The binder, an antibody Fv, covered a mostly helical surface of a DUF2249 domain-containing protein from Hyphomicrobiales, where nonpolar side chains lie among charged and polar ones. All structures and binding effects described here are model predictions, and experiments might show something different.

Target: MTEAVTTERVLDVREIPPYQRHEIIPRLFDRLEPGQSMQIVVDHDPRPLRQFFASVHGEDCEWSYLEQGPDVWRVRLRRAA

Starting design: VH: QVQLKESGPGLVAPSQSLSITCTVSGFSLRWYNVNWVRQPPGKGLEWLGMILLKGKKNYNSALKSRLSISKDNSKSQVFLKMNSLHTDDTARYYCAREVILVMDYWGQGTTLTVSS VL: DIQMTQSPASLSASVGETVTITCRASGNVDDYLAWYQQKQGKSPQLLVYYASNLADGVPSRFSGSGSGTQYSLKINSLQPEDFGSYYCQHSYVTPRTFGGGTKLEIK

This is the structural model for those sequences.
């Protein structure tokens, strides 16, 4: 039996103005099913977004750095519940 | 288009309670945190607290025992309640939309006078 | 709680001058710092977010800088519309504390 490969959305926001990033990313996260994840790609450490997810979602959002600069930052957001 | 408007009683006696309603339009409370801020006459801004988009609340430590923030997403309303008023609570009260840790849109504010 | 000490409390300046307003935090706020402008009788408006980013529509004569516990708002070539009060605020932790404000008056 072949396990299904879940396609993970990768959102590259480097060409999106900072204001629009923080409207788009939370909305896309809310559409995830439990156990699903998405990635964001940015040009800096997205610390404000990390704190936003920690305060709003707490343990329901797992935040993982996949790439930590200096030019490219990649983060995985996983909906735990 | 994004608008917030505070509505409150205007004048309240000491020891009574305050209830202010923030009515919002042009955005959904489902997706935005809302903060409450006050400004006594001739003085600076004081953060009172916030309600997060999923309903969690955080309060100013000094005022926490007297404050309650709630909302009704379907009515597009956020509520501020404050108990045990005294004259030092005289101020202009604002609600403001938060976008990832910053307040980008503010209401015009409503004035509360606490006077015997 | 983190306290914000803003200076000066008041400042008189002429149109065309350059002024700097400072904020010191009692603990690290890690660039989670905003500047707000409040004109007489109006609501506050966002000027700078995350220490150094200008909000939409803010003239380039405004700039924010700093890190850690020390932050500044600089206004080059003051214009008549720049007079009013300025507040810093951190959003690093709860409660989110404002500075005491700086009243900028025309000389």
């Amino acid at each position: 039996m072949t396990e299904a490969v879940t396609t993970e959305r990768v959102l590259d926001v480097r060409e999106i103005p900072p204001y629009q990033r923080h409207e788009i990313i939370p909305r896309l996260f809310d559409r995830l099913e439990p156990g699903q994840s998405m990635q964001i790609v940015v040009d800096h450490d997205p610390r404000p977004l990390r704190q936003f997810f920690a305060s709003v979602h707490g343990e329901d959002c797992e935040w993982s750095y996949l790439e930590q600069g200096p030019d490219v930052w990649r983060v995985r957001l996983r909906r735990a519940a | 288009q994004v608008q917030l408007k505070e509505s409150g009683p205007g004048l309240v006696a000491p020891s009574q309670s305050l209830s202010i309603t923030c009515t919002v339009s042009g955005f959904s409370l489902r997706w935005y945190n809302v903060n409450w801020v006050r400004q006594p006459p001739g003085k600076g801004l004081e953060w009172l607290g916030m309600i997060l988009l999923k309903g969690k609340k955080n309060y100013n430590s000094a005022l926490k025992s007297r404050l309650s923030i709630s909302k009704d997403n379907s009515k597009s309303q956020v509520f501020l309640k404050m108990n045990s008023l005294h004259t030092d609570d005289t101020a202009r009260y604002y609600c403001a939309r938060e976008v990832i840790l910053v307040m980008d849109y503010w209401g015009q504010g409503t004035t509360l006078t606490v006077s015997s | 709680d983190i306290q914000m000490t803003q200076s000066p409390a008041s400042l008189s300046a002429s149109v065309g001058e350059t002024v700097t307003i400072t904020c010191r935090a009692s603990g690290n706020v890690d660039d989670y710092l905003a500047w707000y402008q409040q004109k007489q009788g109006k609501s506050p408006q966002l000027l700078v977010y995350y220490a150094s980013n200008l909000a939409d529509g803010v003239p380039s004569r405004f700039s924010g800088s700093g890190s850690g516990t020390q932050y500044s708002l600089k206004i080059n070539s003051l214009q008549p519309e720049d007079f009013g009060s300025y507040y810093c605020q951190h959003s690093y932790v709860t409660p989110r504390t404002f500075g005491g404000g700086t009243k900028l008056e025309i000389k």

Residues are numbered sequentially along each chain, not by an antibody scheme. At the start, heavy-chain CDR-H3 lay against the target's Tyr19, His22, Pro48, Leu49 and Gln51, and CDR-H2 against Phe52, Ser55 and Val56. CDR-H1 reached the target's Glu23, Arg27 and Asp30, while the light-chain loops met Arg47, Pro48 and Gln51. Each step was made on, and compared with, the template, meaning the best design up to that point.

The first step put glutamine in place of light-chain Asp30 and isoleucine in place of light-chain Tyr50. By the model, this variant was less likely to bind. Asp30 had formed a salt bridge with the target's Arg47, and Tyr50 had rested against Pro48. The variant could not be placed reliably on the target, so either the lost charge or the lost ring could have been responsible. The template was kept.

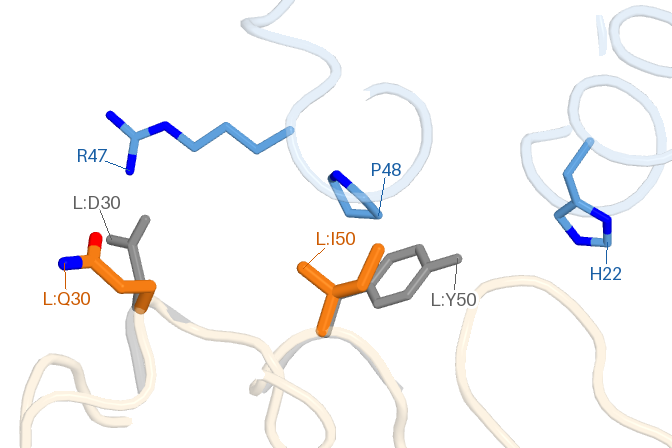
Light-chain Gln30 and Ile50, laid onto the earlier pose near target His22, Arg47 and Pro48, with old side chains gray, new ones orange and target residues blue. Each close-up shows one of several predicted models, with close polar atoms joined by dashes; the discussion ignores those that don't recur across predictions.

Serine in place of heavy-chain Asp104, with isoleucine in place of light-chain Tyr32, made predicted binding more likely. Asp104 had only grazed the target's Tyr19, and serine made no lasting contact. Tyr32 had lain against the target's Arg47 and Pro48 and hydrogen-bonded to the Arg47 backbone; isoleucine settled against Pro48 and Gln51. Heavy-chain Leu101 gained contact with the target's Phe52 and light-chain Tyr92 packed against Gln51, while heavy-chain Leu52 left Ser55. Closer nonpolar packing may have outweighed the lost hydrogen bond, although neither mutation was tested alone. Both entered the template.

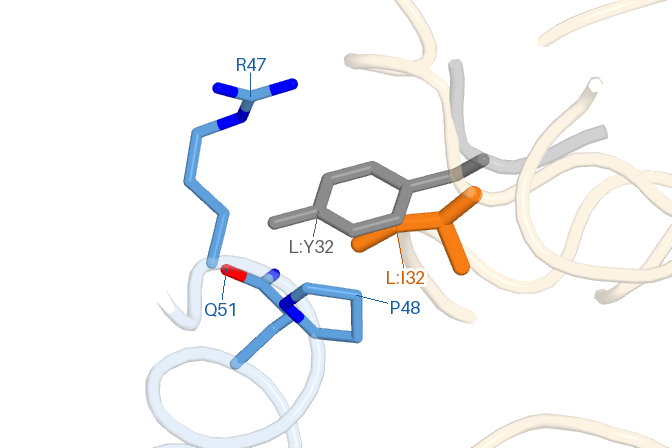
Isoleucine in place of light-chain Tyr32, with target Arg47, Pro48 and Gln51.

With glutamate in place of heavy-chain Tyr32, the model judged binding less likely. This CDR-H1 tyrosine, originally hydrogen-bonded to the target's Glu23, bonded to Arg27 in the current template. Glutamate hardly reached Arg27, and heavy-chain Lys54 lost contact with the target's Val56. An acid that formed no salt bridge may have been poorly suited to a site so near Glu23. It was not retained.

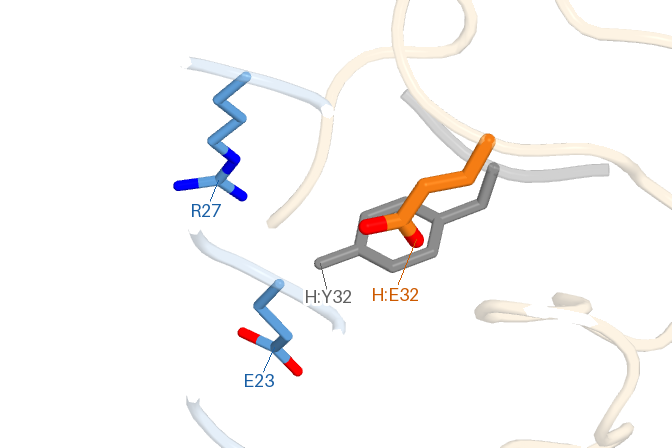
Glutamate in place of heavy-chain Tyr32, with target Glu23 and Arg27.

Arginine was then tried in place of both heavy-chain Tyr32 and light-chain Tyr50, and the modelled chance of binding fell sharply. The former had supplied the hydrogen bond to the target's Arg27, and the latter had covered His22 and Pro48. No dependable pose emerged. Added positive charge near the target's own arginines may have been unfavorable, as may the removal of a ring from Pro48. The template stood.

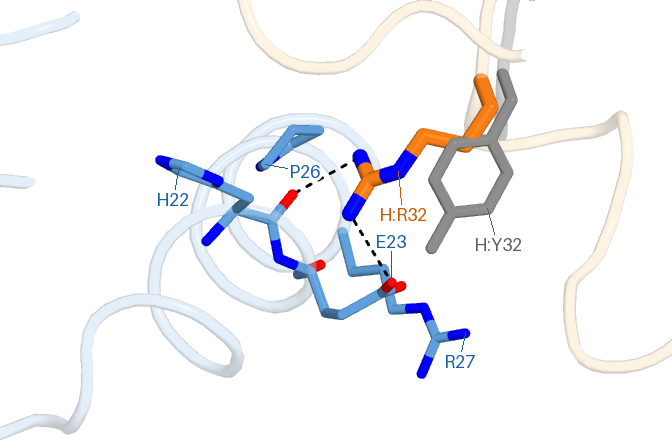
Arginine in place of heavy-chain Tyr32, with target His22, Glu23, Pro26 and Arg27.

Glutamate in place of light-chain Asp56, together with aspartate in place of light-chain Tyr92, gave a design the model considered less likely to bind. Position 56 lost only a marginal contact with the target's Tyr19. Position 92 kept its hydrogen bond to the target's Gln51, which used the binder's backbone, but no longer packed against that residue. Heavy-chain Leu101 also parted from the target's Phe52. The lost packing was a plausible cause, and neither mutation was kept.

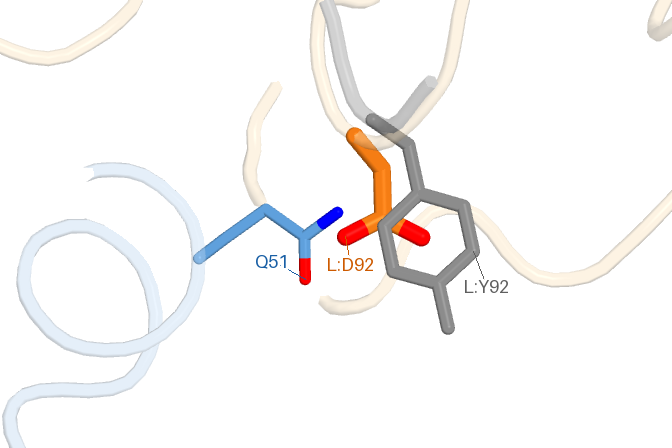
Aspartate in place of light-chain Tyr92, with target Gln51.

Serine in place of heavy-chain Tyr32 yielded a variant that was more likely to bind, by the model. The hydrogen bond to the target's Arg27 disappeared, and serine made no persistent contact of its own, so the contacts did not explain the gain. Taken with the glutamate result, this suggested that the bond was dispensable and that a small, neutral side chain suited the space beside the target's Glu23 and Arg27. Ser32 was carried forward.

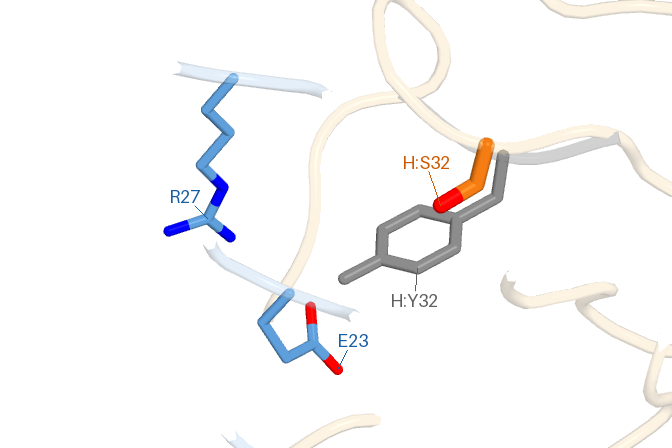
Serine in place of heavy-chain Tyr32, with target Glu23 and Arg27.

Leucine in place of heavy-chain Tyr105 lowered the predicted likelihood of binding. The tyrosine, at the end of CDR-H3, had just brushed the target's Glu23, and leucine made no steady contact. So small a difference explained little, although leucine has no hydroxyl to offer a nearby carboxylate. Tyr105 stayed.

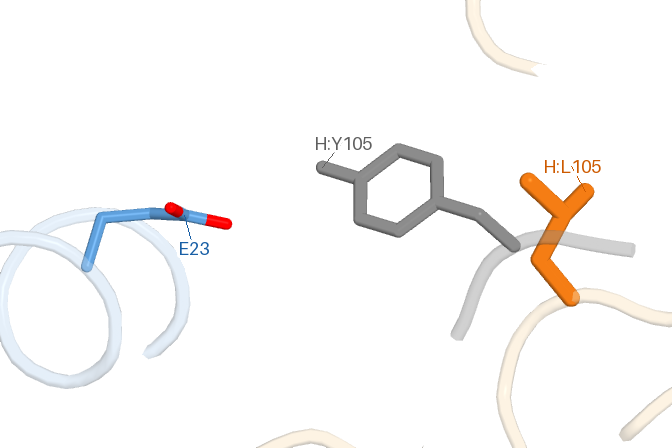
Leucine in place of heavy-chain Tyr105, with target Glu23.

The next step introduced proline in place of heavy-chain Leu52 and glutamate in place of heavy-chain Leu53. The model found this design much less likely to bind. Both CDR-H2 leucines had packed against the target's Val56, and Leu53 also against Phe52. Proline merely skimmed Ser55, while glutamate kept Val56 but lost Phe52. A salt bridge between light-chain Asp31 and the target's Arg47 also broke. New contacts from heavy-chain Ile100 to the target's Pro48, and from light-chain Tyr50 to His22 by a hydrogen bond, did not compensate. A charge on this nonpolar patch, or a loop distorted by proline, could account for the decline. Both leucines were retained.

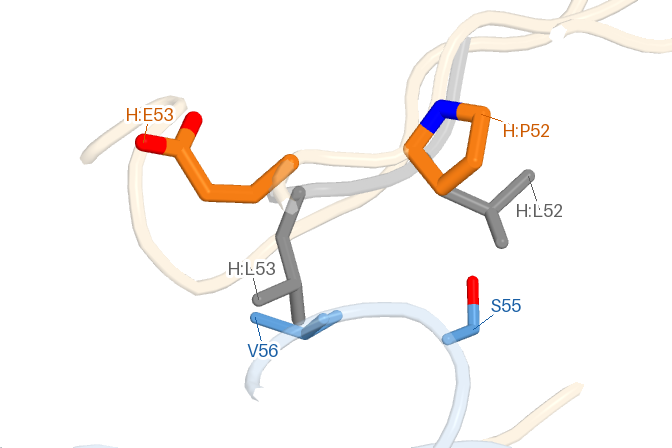
Heavy-chain Pro52 and Glu53 near target Ser55 and Val56, with the old binder laid onto the new pose.

When tyrosine was put in place of heavy-chain Asn33 and arginine in place of light-chain Tyr92, binding became far less likely in the model. Asn33 had lightly touched the target's Phe52 and Val56, and Tyr92 had both packed against and hydrogen-bonded to Gln51. The variant had no reliable pose. A large ring at position 33 may have crowded the interface, or arginine may have replaced the Tyr92 ring poorly. Both mutations were dropped.

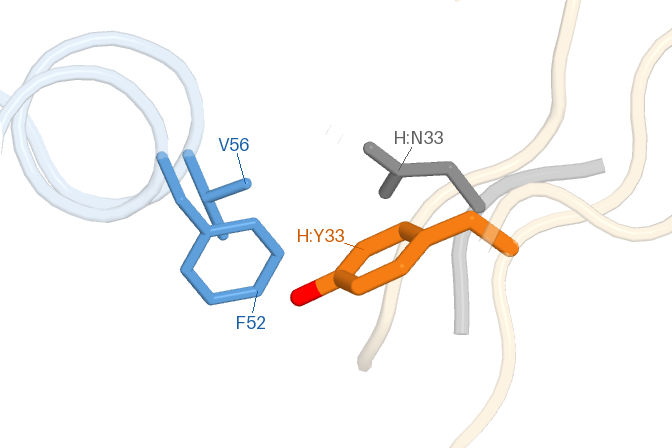
Tyrosine in place of heavy-chain Asn33, with target Phe52 and Val56.

Threonine in place of heavy-chain Ile100, combined with glutamine in place of light-chain Tyr50, left the design much less likely to bind, according to the model. Ile100 had nestled among the target's His22, Pro26, Leu49 and Phe52, with Tyr50 alongside on His22 and Pro48. The model could not settle on a pose. Both mutations put smaller, more polar side chains against a largely nonpolar surface, which probably undermined the packing, though their shares could not be separated. The template was unchanged.

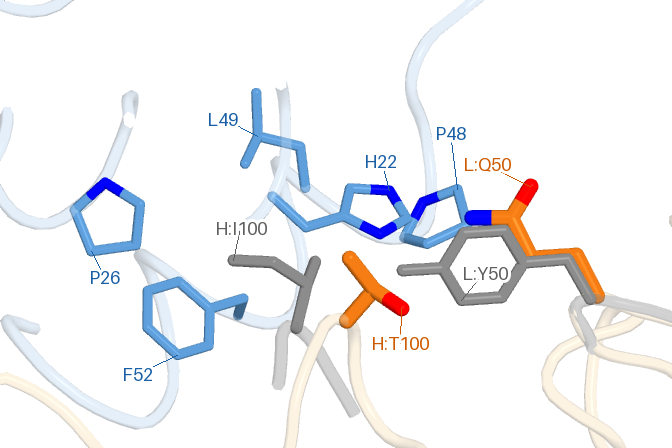
Heavy-chain Thr100 and light-chain Gln50, laid onto the earlier pose near target His22, Pro26, Pro48, Leu49 and Phe52.

Tyrosine in place of light-chain Arg96 reduced the modelled likelihood of binding. Neither side chain made steady contact with the target, and the only change was that heavy-chain Ile100 gained contact with the target's Pro48. The contacts therefore offered no explanation; an indirect effect where the antibody chains meet was possible. Arg96 remained.

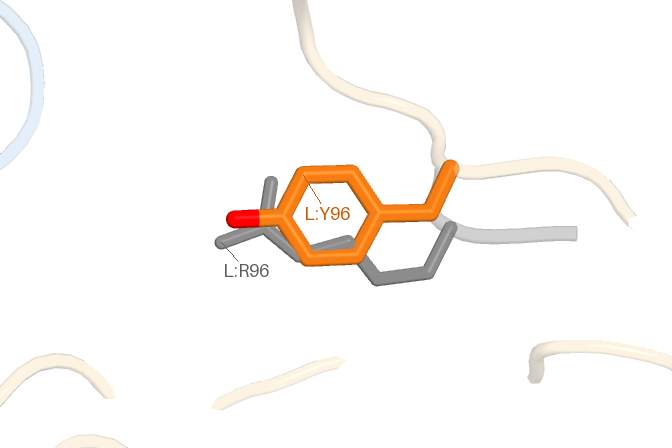
Tyrosine in place of light-chain Arg96, with no target residue close enough to be drawn.

A further step placed phenylalanine at heavy-chain Leu101 and serine at light-chain Val93, and the result was far less likely to bind, by the model. Leu101 had fitted against the target's Pro48, Gln51 and Phe52, whereas Val93 had scarcely met Gln51. No convincing pose was found. The more extensive contacts of Leu101 made it the likelier source, perhaps because a rigid ring could not fit the same space, but the pairing left this uncertain. Neither mutation was adopted.

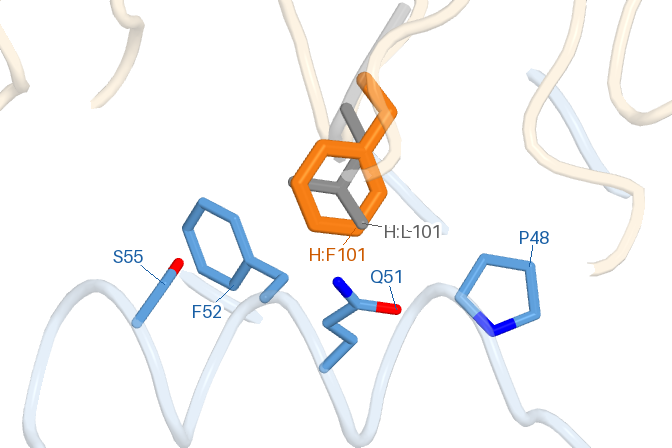
Phenylalanine in place of heavy-chain Leu101, with target Pro48, Gln51, Phe52 and Ser55.

Glycine in place of light-chain Ser91 left the design about as likely to bind as before, in the model's estimate. Neither residue held a contact with the target, although heavy-chain Ile100 again picked up the target's Pro48. The serine side chain appeared to contribute little, and the template was left as it was.

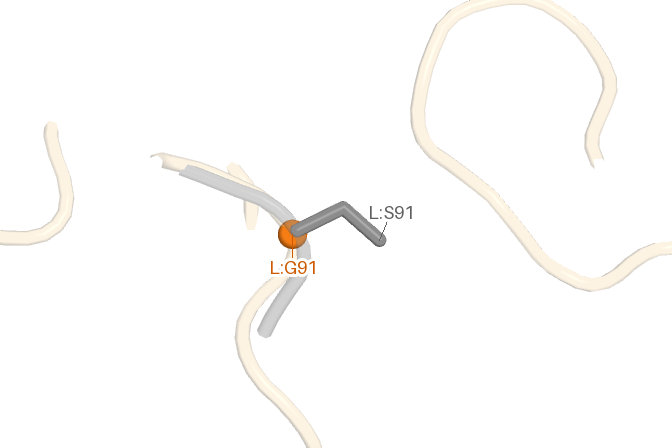
Glycine in place of light-chain Ser91, with no target residue near enough to be shown.

Threonine in place of heavy-chain Arg30 and asparagine in place of light-chain Asp30 raised the predicted likelihood of binding. Arg30 had by then lost its original salt bridge to the target's Asp30, and the shorter threonine formed a hydrogen bond to that residue. Light-chain Asn30 gave up the salt bridge to the target's Arg47, keeping only a faint contact. Heavy-chain Tyr105 gained a hydrogen bond to the target's Glu23, while heavy-chain Lys54 left Val56. The new hydrogen bonds may have outweighed an exposed salt bridge, though neither mutation could be credited alone. Both joined the template.

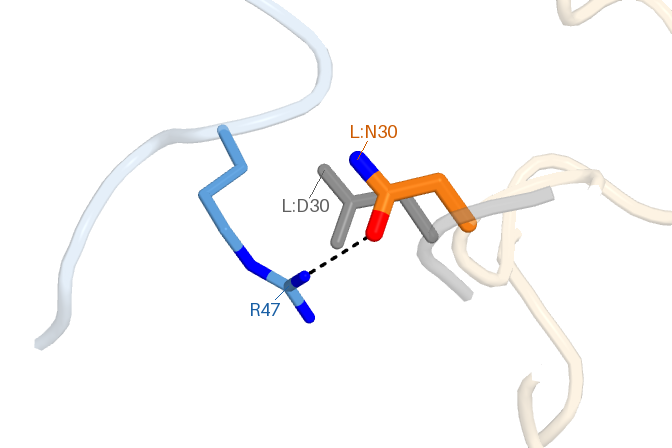
Asparagine in place of light-chain Asp30, with target Arg47.

Alanine in place of light-chain Tyr50 made the design much less likely to bind, by the model. The ring that had covered the target's His22 and Pro48 was cut back to a methyl group, and no reliable pose remained. This single mutation isolated a position previously changed only in pairs. Variants carrying isoleucine, arginine or glutamine there had also lost their pose, consistent with a need for a broad aromatic face. Tyr50 was kept.

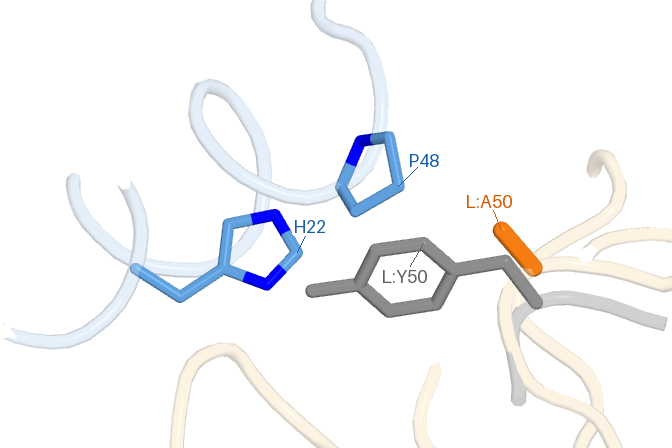
Alanine in place of light-chain Tyr50, with target His22 and Pro48.

With serine in place of heavy-chain Leu101, predicted binding became far less likely. Leucine had spanned the target's Pro48, Gln51 and Phe52, and the variant could not be positioned with confidence. Serine was presumably too small and polar to cover that surface. Together with the phenylalanine variant, this pointed to a site suited to leucine's size and shape. The mutation was discarded.

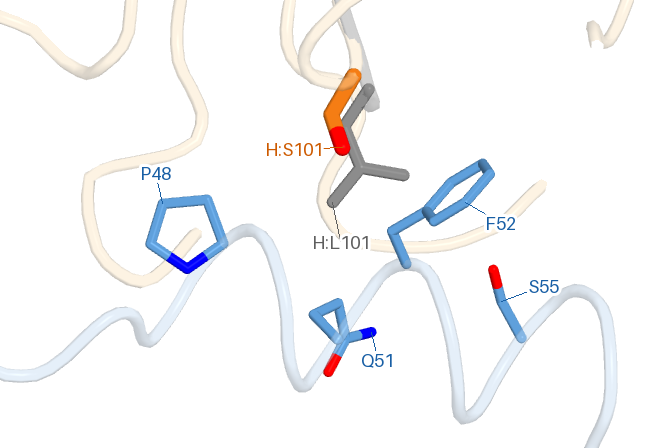
Serine in place of heavy-chain Leu101, laid onto the earlier pose near target Pro48, Gln51, Phe52 and Ser55.

The best design overall carried heavy-chain Thr30, Ser32 and Ser104 and light-chain Asn30 and Ile32. By the model it was far more likely to bind than the starting design, although its interface was predicted with only moderate confidence.

Final design: VH: QVQLKESGPGLVAPSQSLSITCTVSGFSLTWSNVNWVRQPPGKGLEWLGMILLKGKKNYNSALKSRLSISKDNSKSQVFLKMNSLHTDDTARYYCAREVILVMSYWGQGTTLTVSS VL: DIQMTQSPASLSASVGETVTITCRASGNVNDILAWYQQKQGKSPQLLVYYASNLADGVPSRFSGSGSGTQYSLKINSLQPEDFGSYYCQHSYVTPRTFGGGTKLEIK

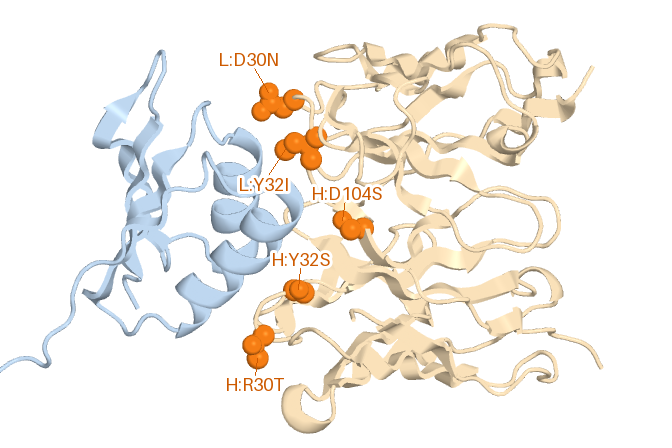
The whole final complex, with the target pale blue, the binder pale orange and side chains that differ from the start as orange spheres.

The predictions favored a binder that covered the target's His22, Pro26, Pro48, Leu49, Phe52 and Val56 with well-fitted nonpolar side chains. The clearest evidence was for an aromatic ring at light-chain position 50 and leucine at heavy-chain position 101. Paired mutations also supported aliphatic residues at heavy-chain positions 52, 53 and 100, and isoleucine at light-chain position 32 and tyrosine at light-chain position 92, both against the target's Gln51.

Around that core, the model favored neutral polar residues on the heavy chain: Thr30 bonding to the target's Asp30, Tyr105 bonding to Glu23, and a small serine at position 32. The final interface also included heavy-chain Trp31 against the target's Pro26, Arg27 and Asp30, and salt bridges from heavy-chain Arg97 to Glu23 and Lys54 to Asp60, none of which was tested by mutation. The salt bridge from light-chain position 30 to the target's Arg47 appeared dispensable. The predictions argued against shrinking the core side chains or making them polar or charged, against charge at heavy-chain position 32, and, less firmly, against added bulk at heavy-chain positions 33 and 101.